The target was a DUF1048 domain-containing protein from Enterococcus.

Target sequence: MKWYKKMRNEKKRYKDYLKAKEELPKEYGQALTALDHYMMNFVGSGDFMGIFEDLLQLFADGAAEGRSISELVGNDPVKFADEIMAEYPEVLWYSKTRKKLKNEFERIEDK

Starting antibody Fv, with heavy (HC) and light (LC) chains each numbered sequentially: VH: EVQLVQSGAEVKKPGSSVKVSCKASGGFFNNDRISWVRQAPGQGLEWMGVIIPSSDITDYAQKFQGRVTITADESTSTAYMELSSLRSEDTAVYYCARRLRLPAGFALGYWGQGTLVTVSS VL: NFMLTQPHSVSESPGKTVTISCTRSSGDIDSNFVQWYQQRPGSAPTTVIYRYTERPSGVPDRFSGSIDSSSNSASLTISGLKTEDEADYYCQSNESGSFNLVFGGGTKLTVL

Here is the predicted structure of the unmutated complex.
């Protein structure tokens, strides 16, 4: 019972996200879609929809306030996306690996 | 509503534990993060740890690892911080703080009123 | 794994401009966002700057943030200084790949 409700709820969450994205002005929806496609290469497990929903809210608020795409994202969309993903280390597959490597070198240097 | 309301001041003996509560009066945000930060009298801010209530993910500052436990109860929208093996140096105001609604770096956008914990013999 | 160093105190007259520095001890200042908090006596901190330069709603535009990669530092600038700006100010950043937050030691701003 729990797994089919969870799977149905996850499908509804994604559909709701897509509908909300379509309600954005065209250029904002296109920018968000490009960011989604880029970030999907790096998300692993956990609640990755949270990143997408947070960005949707950022873009919706920006559009309502009259802020341009370049004011929201800057001139380097890869840098922008990487900075956003860094706020969610729990959903990135490589964050734990990077932390493990740093910790190993700190242990080595403490010797 | 973004208000965080903490439990009242406590006086504790060395060697005991304290558990401070932090209620998000409007409920937790989607992907909320509740950090705990303390401030000894006349001193600066010191991060203790964080919880993501929706996933029960925690992370703790190395200094407090093994002595601090942070938990959350989604049904009551309340986070808790428990610090064990108390010493006089643990006398401080303990704050809970949460992220801004939007991605904002690691900003602590909203803070509770603080809870004074006094450790004395 | 790094420290943020702030001056212990700064002072300036009403109407003038003050700048509070926040120097990162290792790694690059532009690797992890810097936030700034204001704490008035007896109160919890409030956010005045996030992501280096952004102001939360309600924070006057006389508060501004900047970074300088050559000195590996961030700065909070308060122009048109008012007596109610007298407070402690903290910078804050984070370690990459974790939730670990790092606070500067704090700066007491006195408005003469």
């Amino acid at each position: 019972m729990k797994w089919y409700k969870k799977m149905r709820n996850e499908k509804k969450r994604y559909k709701d996200y897509l509908k909300a994205k379509e309600e954005l002005p065209k250029e904002y929806g296109q920018a968000l879609t490009a960011l989604d496609h880029y970030m999907m290469n790096f998300v692993g497990s956990g609640d990755f929809m949270g990143i997408f929903e947070d960005l949707l809210q950022l873009f919706a608020d920006g559009a309502a306030e009259g802020r341009s795409i370049s004011e929201l994202v800057g001139n380097d969309p890869v840098k922008f996306a990487d900075e956003i993903m860094a706020e969610y280390p729990e959903v990135l597959w490589y964050s734990k690996t990077r932390k493990k490597l740093k910790n190993e070198f700190e242990r080595i240097e403490d010797k | 509503e973004v208000q965080l309301v903490q439990s009242g001041a406590e006086v504790k003996k060395p060697g005991s534990s304290v558990k401070v509560s932090c209620k998000a009066s409007g409920g937790f945000f989607n992907n909320d993060r509740i950090s705990w930060v303390r401030q000894a009298p006349g001193q600066g801010l010191e991060w203790m740890g964080v919880i993501i209530p929706s996933s029960d993910i925690t992370d703790y500052a190395q200094k407090f690892q093994g002595r601090v436990t942070i938990t959350a109860d989604e049904s009551t929208s309340t986070a808790y911080m428990e610090l064990s093996s108390l010493r006089s140096e643990d006398t401080a105001v303990y704050y809970c703080a949460r992220r801004l609604r939007l991605p904002a770096g690691f900003a602590l956008g909203y803070w509770g009123q603080g809870t004074l914990v006094t450790v004395s013999s | 794994n790094f420290m943020l160093t702030q001056p212990h105190s700064v002072s300036e007259s009403p109407g003038k401009t003050v700048t509070i520095s926040c120097t990162r001890s290792s790694g690059d200042i532009d690797s992890n966002f810097v936030q700034w908090y204001q704490q008035r006596p007896g109160s919890a901190p409030t956010t005045v700057i996030y992501r280096y330069t952004e102001r939360p709603s309600g924070v006057p535009d006389r508060f501004s943030g900047s970074i300088d990669s050559s000195s590996n530092s961030a700065s909070l600038t308060i122009s048109g200084l008012k007596t109610e700006d007298e407070a402690d100010y903290y910078c804050q950043s984070n370690e990459s790949g974790s939730f670990n937050l790092v606070f500067g030691g704090g700066t007491k701003l006195t408005v003469l």

All structures and effects on binding were computed rather than measured, with each outcome reflecting how a structure prediction model rated the interface.

## Step 1: HC P103V

With HC P103V in CDR-H3, the Fv was predicted to bind more weakly than the starting design. The proline had rested against target Asp54 and Ile84, whereas the valine variant could not be placed reliably. Proline restricts the backbone, so its loss may have loosened the loop. The starting design remained the current lead.

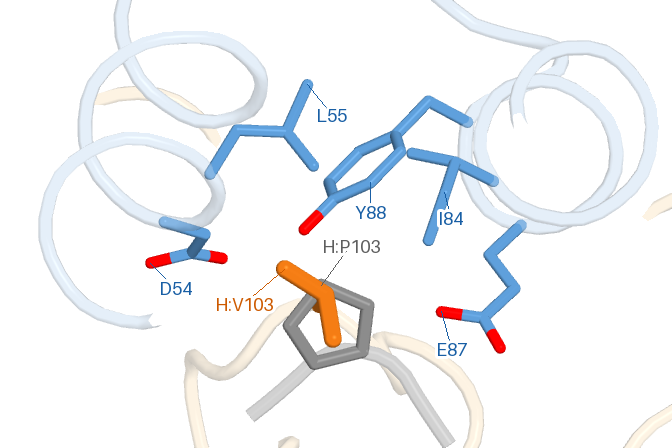
HC P103V near target Asp54, Ile84 and Tyr88, with the old side chain in gray, the new one in orange and target residues in blue. Dashes in these pictures mark polar contacts in a single prediction; the text goes by what most predictions agree on, which may be fewer bonds.

## Step 2: HC G105H

HC G105H, also in CDR-H3, was inferior by the score and was dropped. The glycine backbone had hydrogen-bonded to target Glu87, and histidine left the binding mode uncertain. The loop may have needed glycine's small size or unusual backbone angles here.

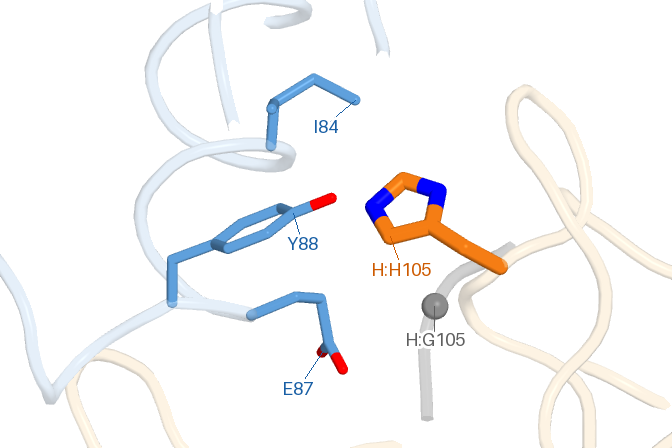
HC G105H beside target Ile84, Glu87 and Tyr88.

## Step 3: LC R51D/E54D

The CDR-L2 pair LC R51D/E54D was predicted to bind worse than the current lead. LC Arg51 had grazed target Phe80, Glu83 and Ile84, and LC Glu54 had just reached target Arg67. The variant gave no dependable complex and was set aside. A new negative charge near target Glu83 was a plausible cause, but neither mutation was tested alone.

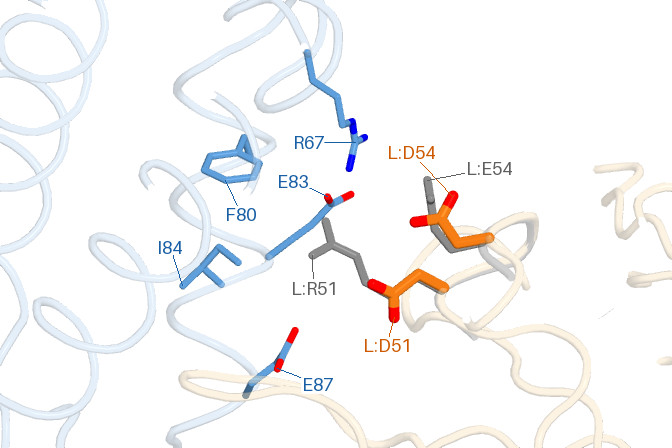
LC R51D/E54D laid onto the earlier design's pose, with target Arg67, Phe80, Glu83 and Ile84.

## Step 4: LC F99L

LC F99L in CDR-L3 was predicted to bind far more tightly and became the current lead. Phenylalanine had lain against target Pro89 and Glu90, while the smaller leucine kept only Pro89.

The gains appeared in CDR-H3. HC Arg101 formed a salt bridge with target Asp61, and HC Leu102 settled against target Asp54 and Ile84, while HC Pro103 gave up its packing on Ile84. Removing the aromatic ring may have allowed the heavy-chain loop to seat better.

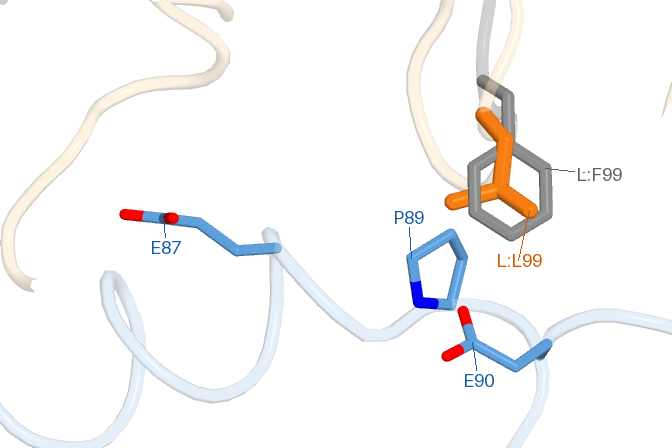
LC F99L with target Glu87, Pro89 and Glu90.

## Step 5: HC G105E / LC S98T

Combining HC G105E in CDR-H3 with LC S98T in CDR-L3 gave a variant far inferior by the score, and neither mutation was kept. In the current lead, the HC Gly105 backbone bonded to target Glu87, and LC Ser98 only brushed target Pro89. No trustworthy pose emerged for the variant. Glutamate could have crowded the loop and repelled Glu87, although this step alone could not separate the two mutations.

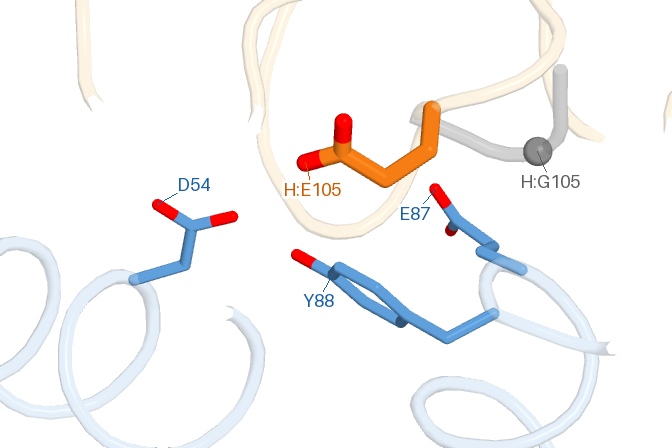
HC G105E laid onto the earlier design's pose, with target Asp54, Glu87 and Tyr88.

## Step 6: LC S96V

Much weaker binding was predicted for LC S96V in CDR-L3, so serine stayed. It had made only glancing contact with target Lys102, and valine made similarly slight contact with target Arg98. These contacts did not explain so large a loss.

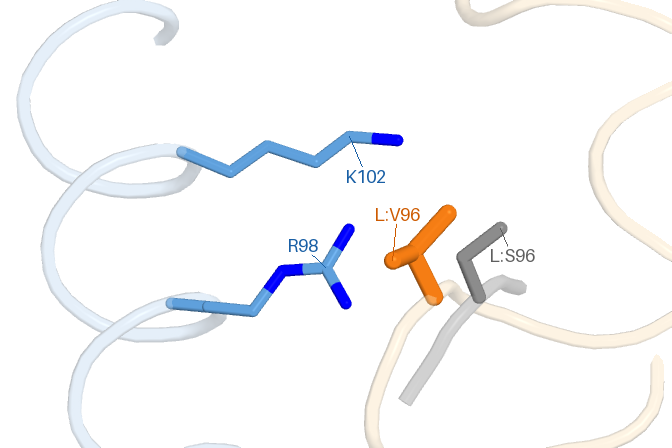
LC S96V near target Arg98 and Lys102.

## Step 7: HC R33Y

The CDR-H1 mutation HC R33Y was predicted to bind far worse and was discarded. Arginine had hydrogen-bonded to the backbone of target Glu87 and formed a salt bridge with target Glu90. With tyrosine, the Fv had no well-defined position on the target. A neutral ring cannot supply that salt bridge, which suggested that positive charge mattered here.

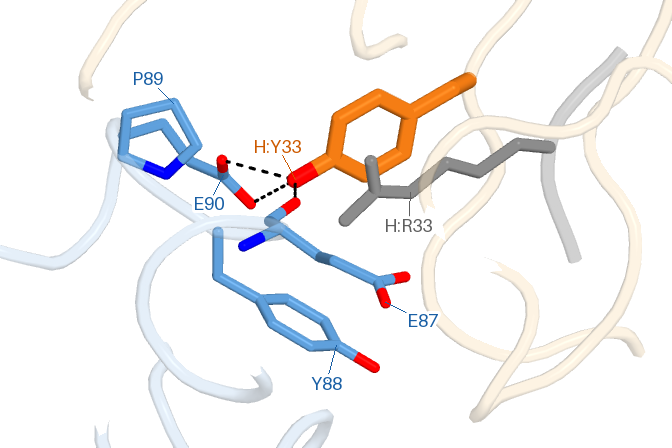
HC R33Y with target Glu87, Tyr88, Pro89 and Glu90.

## Step 8: HC L102I

HC L102I in CDR-H3 was superior by the score and joined LC F99L in the current lead. Leucine had packed against target Asp54, Ile84 and Tyr88, and isoleucine kept these while adding target Leu55. The two side chains are the same size, but isoleucine branches closer to the backbone. That shape apparently fitted this largely hydrophobic patch more closely.

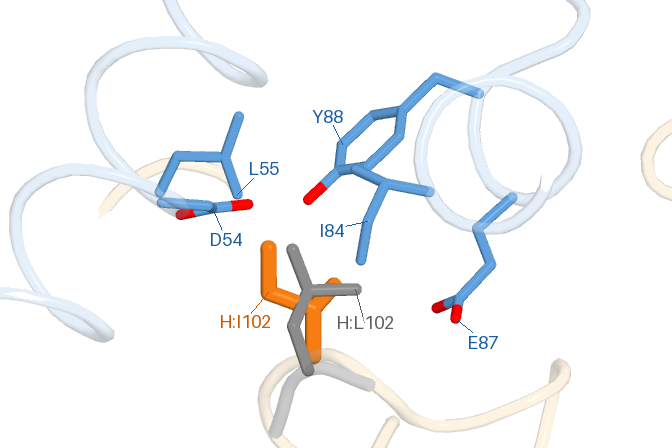
HC L102I among target Asp54, Leu55, Ile84 and Tyr88.

## Step 9: LC S98T

On its own, LC S98T in CDR-L3 left predicted binding essentially unchanged and was not carried forward. Serine and threonine both only skimmed target Pro89, so the extra methyl group seemed to matter little. This pointed to HC G105E as the likely source of the loss in step 5.

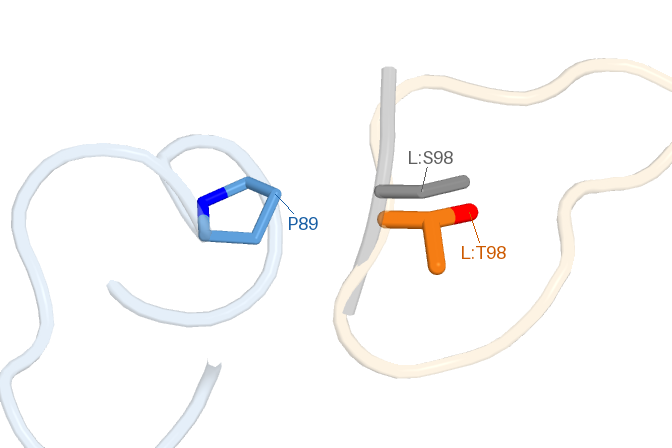
LC S98T beside target Pro89.

## Step 10: HC P103S

The variant carrying HC P103S in CDR-H3 was predicted to bind far more weakly and was rejected. In the current lead, proline sat against target Leu58, whereas serine scarcely reached target Asp54 and the Fv shifted. HC Ile102 lost its packing on target Asp54 and Leu55, and HC Arg99 lost a salt bridge with target Glu87.

New contacts, from HC Asn31 to target Asp47 and from LC Phe33 to target Ile84 and Glu87, did not compensate. Since both hydrophobic valine and polar serine fared worse, the proline ring probably helped hold the loop in shape.

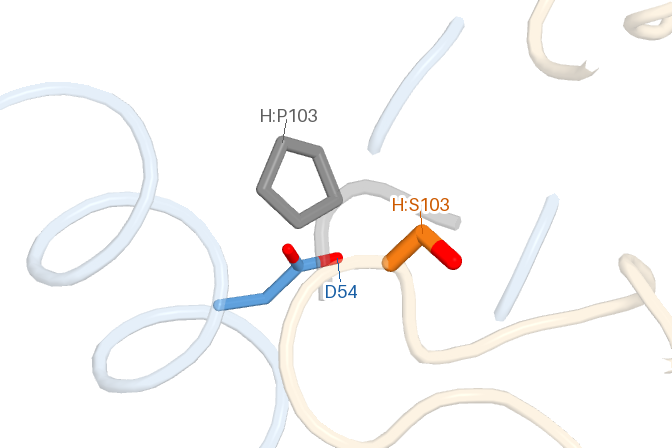
HC P103S near target Asp54, with the old binder laid onto the new pose.

## Step 11: HC I102W

By the score, HC I102W in CDR-H3 was far inferior, and isoleucine was retained. Tryptophan kept isoleucine's partners and added target Leu58 and Glu87, while LC Leu99 gained contact with target Glu90. However, HC Pro103 no longer packed against target Leu58. The bulky indole may have overfilled the site and displaced the proline, a reminder that touching more residues need not mean a better fit.

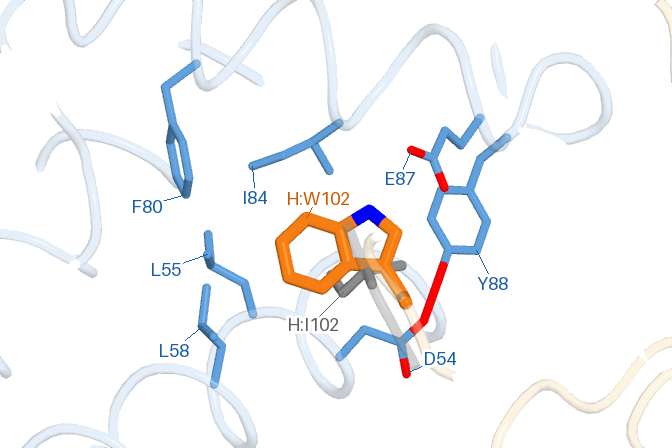
HC I102W among target Asp54, Leu55, Leu58, Ile84, Glu87 and Tyr88.

## Step 12: HC R33T

HC R33T in CDR-H1 was predicted to bind much worse, leaving the current lead in place. The mutation removed the side chain that engaged target Glu90 and the Glu87 backbone, and the complex could not be modelled with confidence. Neither large tyrosine nor small threonine had substituted for arginine, consistent with a need for its charge and reach.

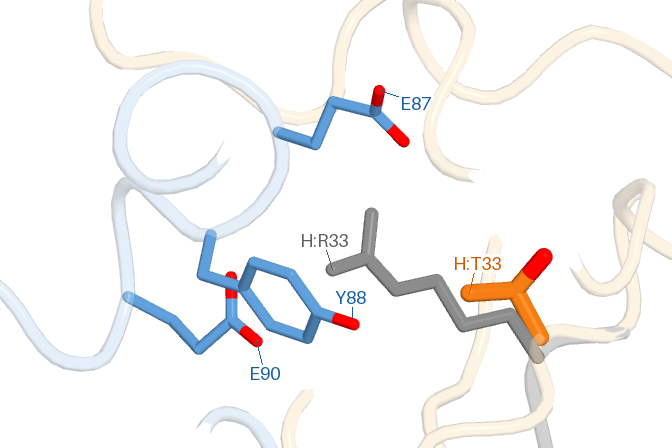
HC R33T laid onto the earlier design's pose, with target Glu87, Tyr88 and Glu90.

## Step 13: HC A104S / LC L99N

Tighter binding was predicted for HC A104S in CDR-H3 together with LC L99N in CDR-L3, and both entered the current lead. HC Ser104 kept alanine's backbone hydrogen bond to target Glu87 and also bonded to it through its hydroxyl. LC Asn99 preserved leucine's contact with target Pro89 and added a hydrogen bond to target Glu90.

Nearby, HC Arg33 gained packing on target Tyr88, HC Arg99 traded its salt bridge with target Glu87 for a hydrogen bond to that residue's backbone, and HC Phe106 lost its packing on target Pro89. Small hydrogen-bond donors plausibly suited these glutamates, but the gain could not be assigned to either mutation alone.

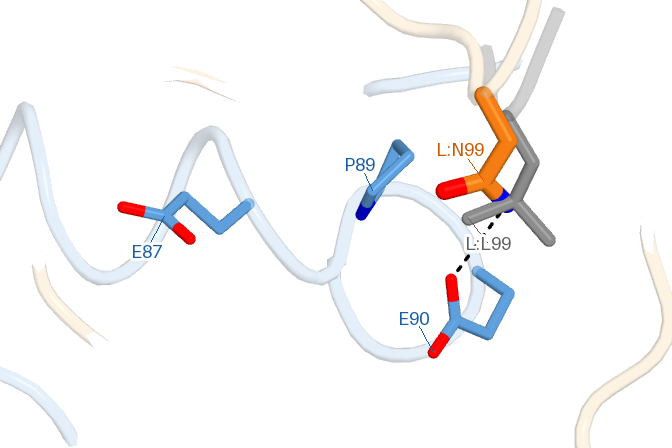
LC L99N with target Glu87, Pro89 and Glu90.

## Step 14: HC N31D

HC N31D in CDR-H1 was far inferior by the score and was not adopted. Asparagine had lain against target Gly50 and hydrogen-bonded to target Asp54. Aspartate has nearly the same shape but lacks the amide donor, and it put a negative charge close to Asp54. The Fv shifted, probably through repulsion. HC Ser54 and Ser55 picked up contacts with target Asp47, while HC Arg33 lost its packing on target Tyr88.

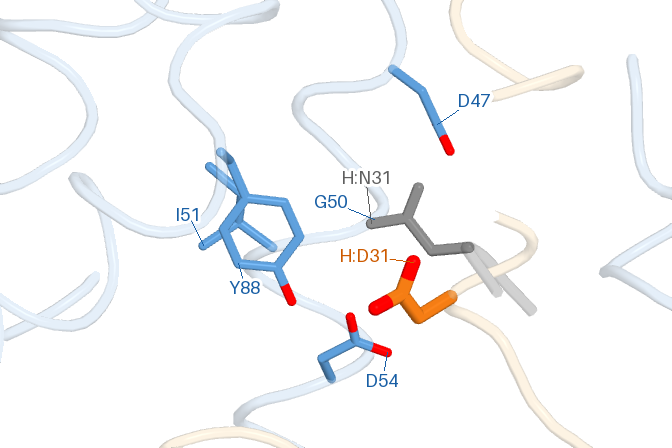
HC N31D near target Asp47, Gly50, Asp54 and Tyr88.

## The final design

The best design overall carried HC L102I/A104S and LC F99N, the latter by way of leucine. It was predicted to bind far better than the start, with a confidently modelled interface.

Final sequence: VH: EVQLVQSGAEVKKPGSSVKVSCKASGGFFNNDRISWVRQAPGQGLEWMGVIIPSSDITDYAQKFQGRVTITADESTSTAYMELSSLRSEDTAVYYCARRLRIPSGFALGYWGQGTLVTVSS VL: NFMLTQPHSVSESPGKTVTISCTRSSGDIDSNFVQWYQQRPGSAPTTVIYRYTERPSGVPDRFSGSIDSSSNSASLTISGLKTEDEADYYCQSNESGSNNLVFGGGTKLTVL

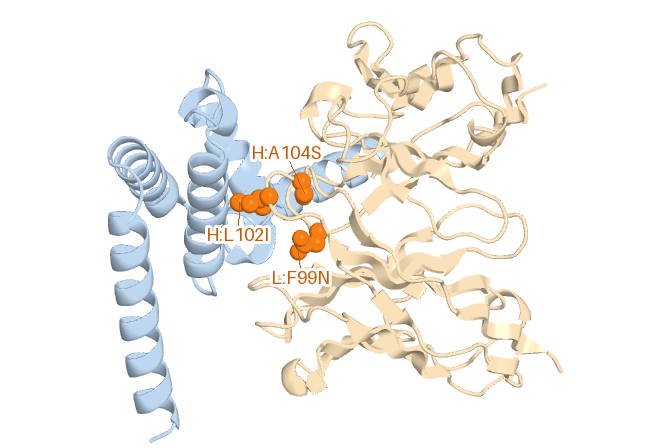
The final complex, with the target in pale blue, the binder in pale orange and side chains that differ from the start as orange spheres.

## What the target wanted from a binder

The predictions favored a closely fitted CDR-H3 surrounded by hydrogen-bond donors and positive charges that matched an acidic, mostly helical surface. At the center, they preferred a medium-sized, branched hydrophobic residue, HC Ile102, against target Leu55, Ile84 and Tyr88. Beside it, they favored rigid HC Pro103 on target Leu58 and compact HC Gly105 with its backbone bonded to target Glu87.

Around this core, they favored a long cation, HC Arg33, at target Glu90 and a neutral amide, HC Asn31, at target Asp54. The small donors HC Ser104 and LC Asn99 were preferred as a pair, facing target Glu87 and Glu90. In the final model, LC Arg51 also formed a salt bridge with target Glu83.

The predictions argued against placing acidic side chains near the target's carboxylates, putting large aromatics at HC 102 or LC 99, and replacing HC Arg33, Pro103 or Gly105. They also disfavored valine in place of LC Ser96, so a residue with little contact was not necessarily free to change.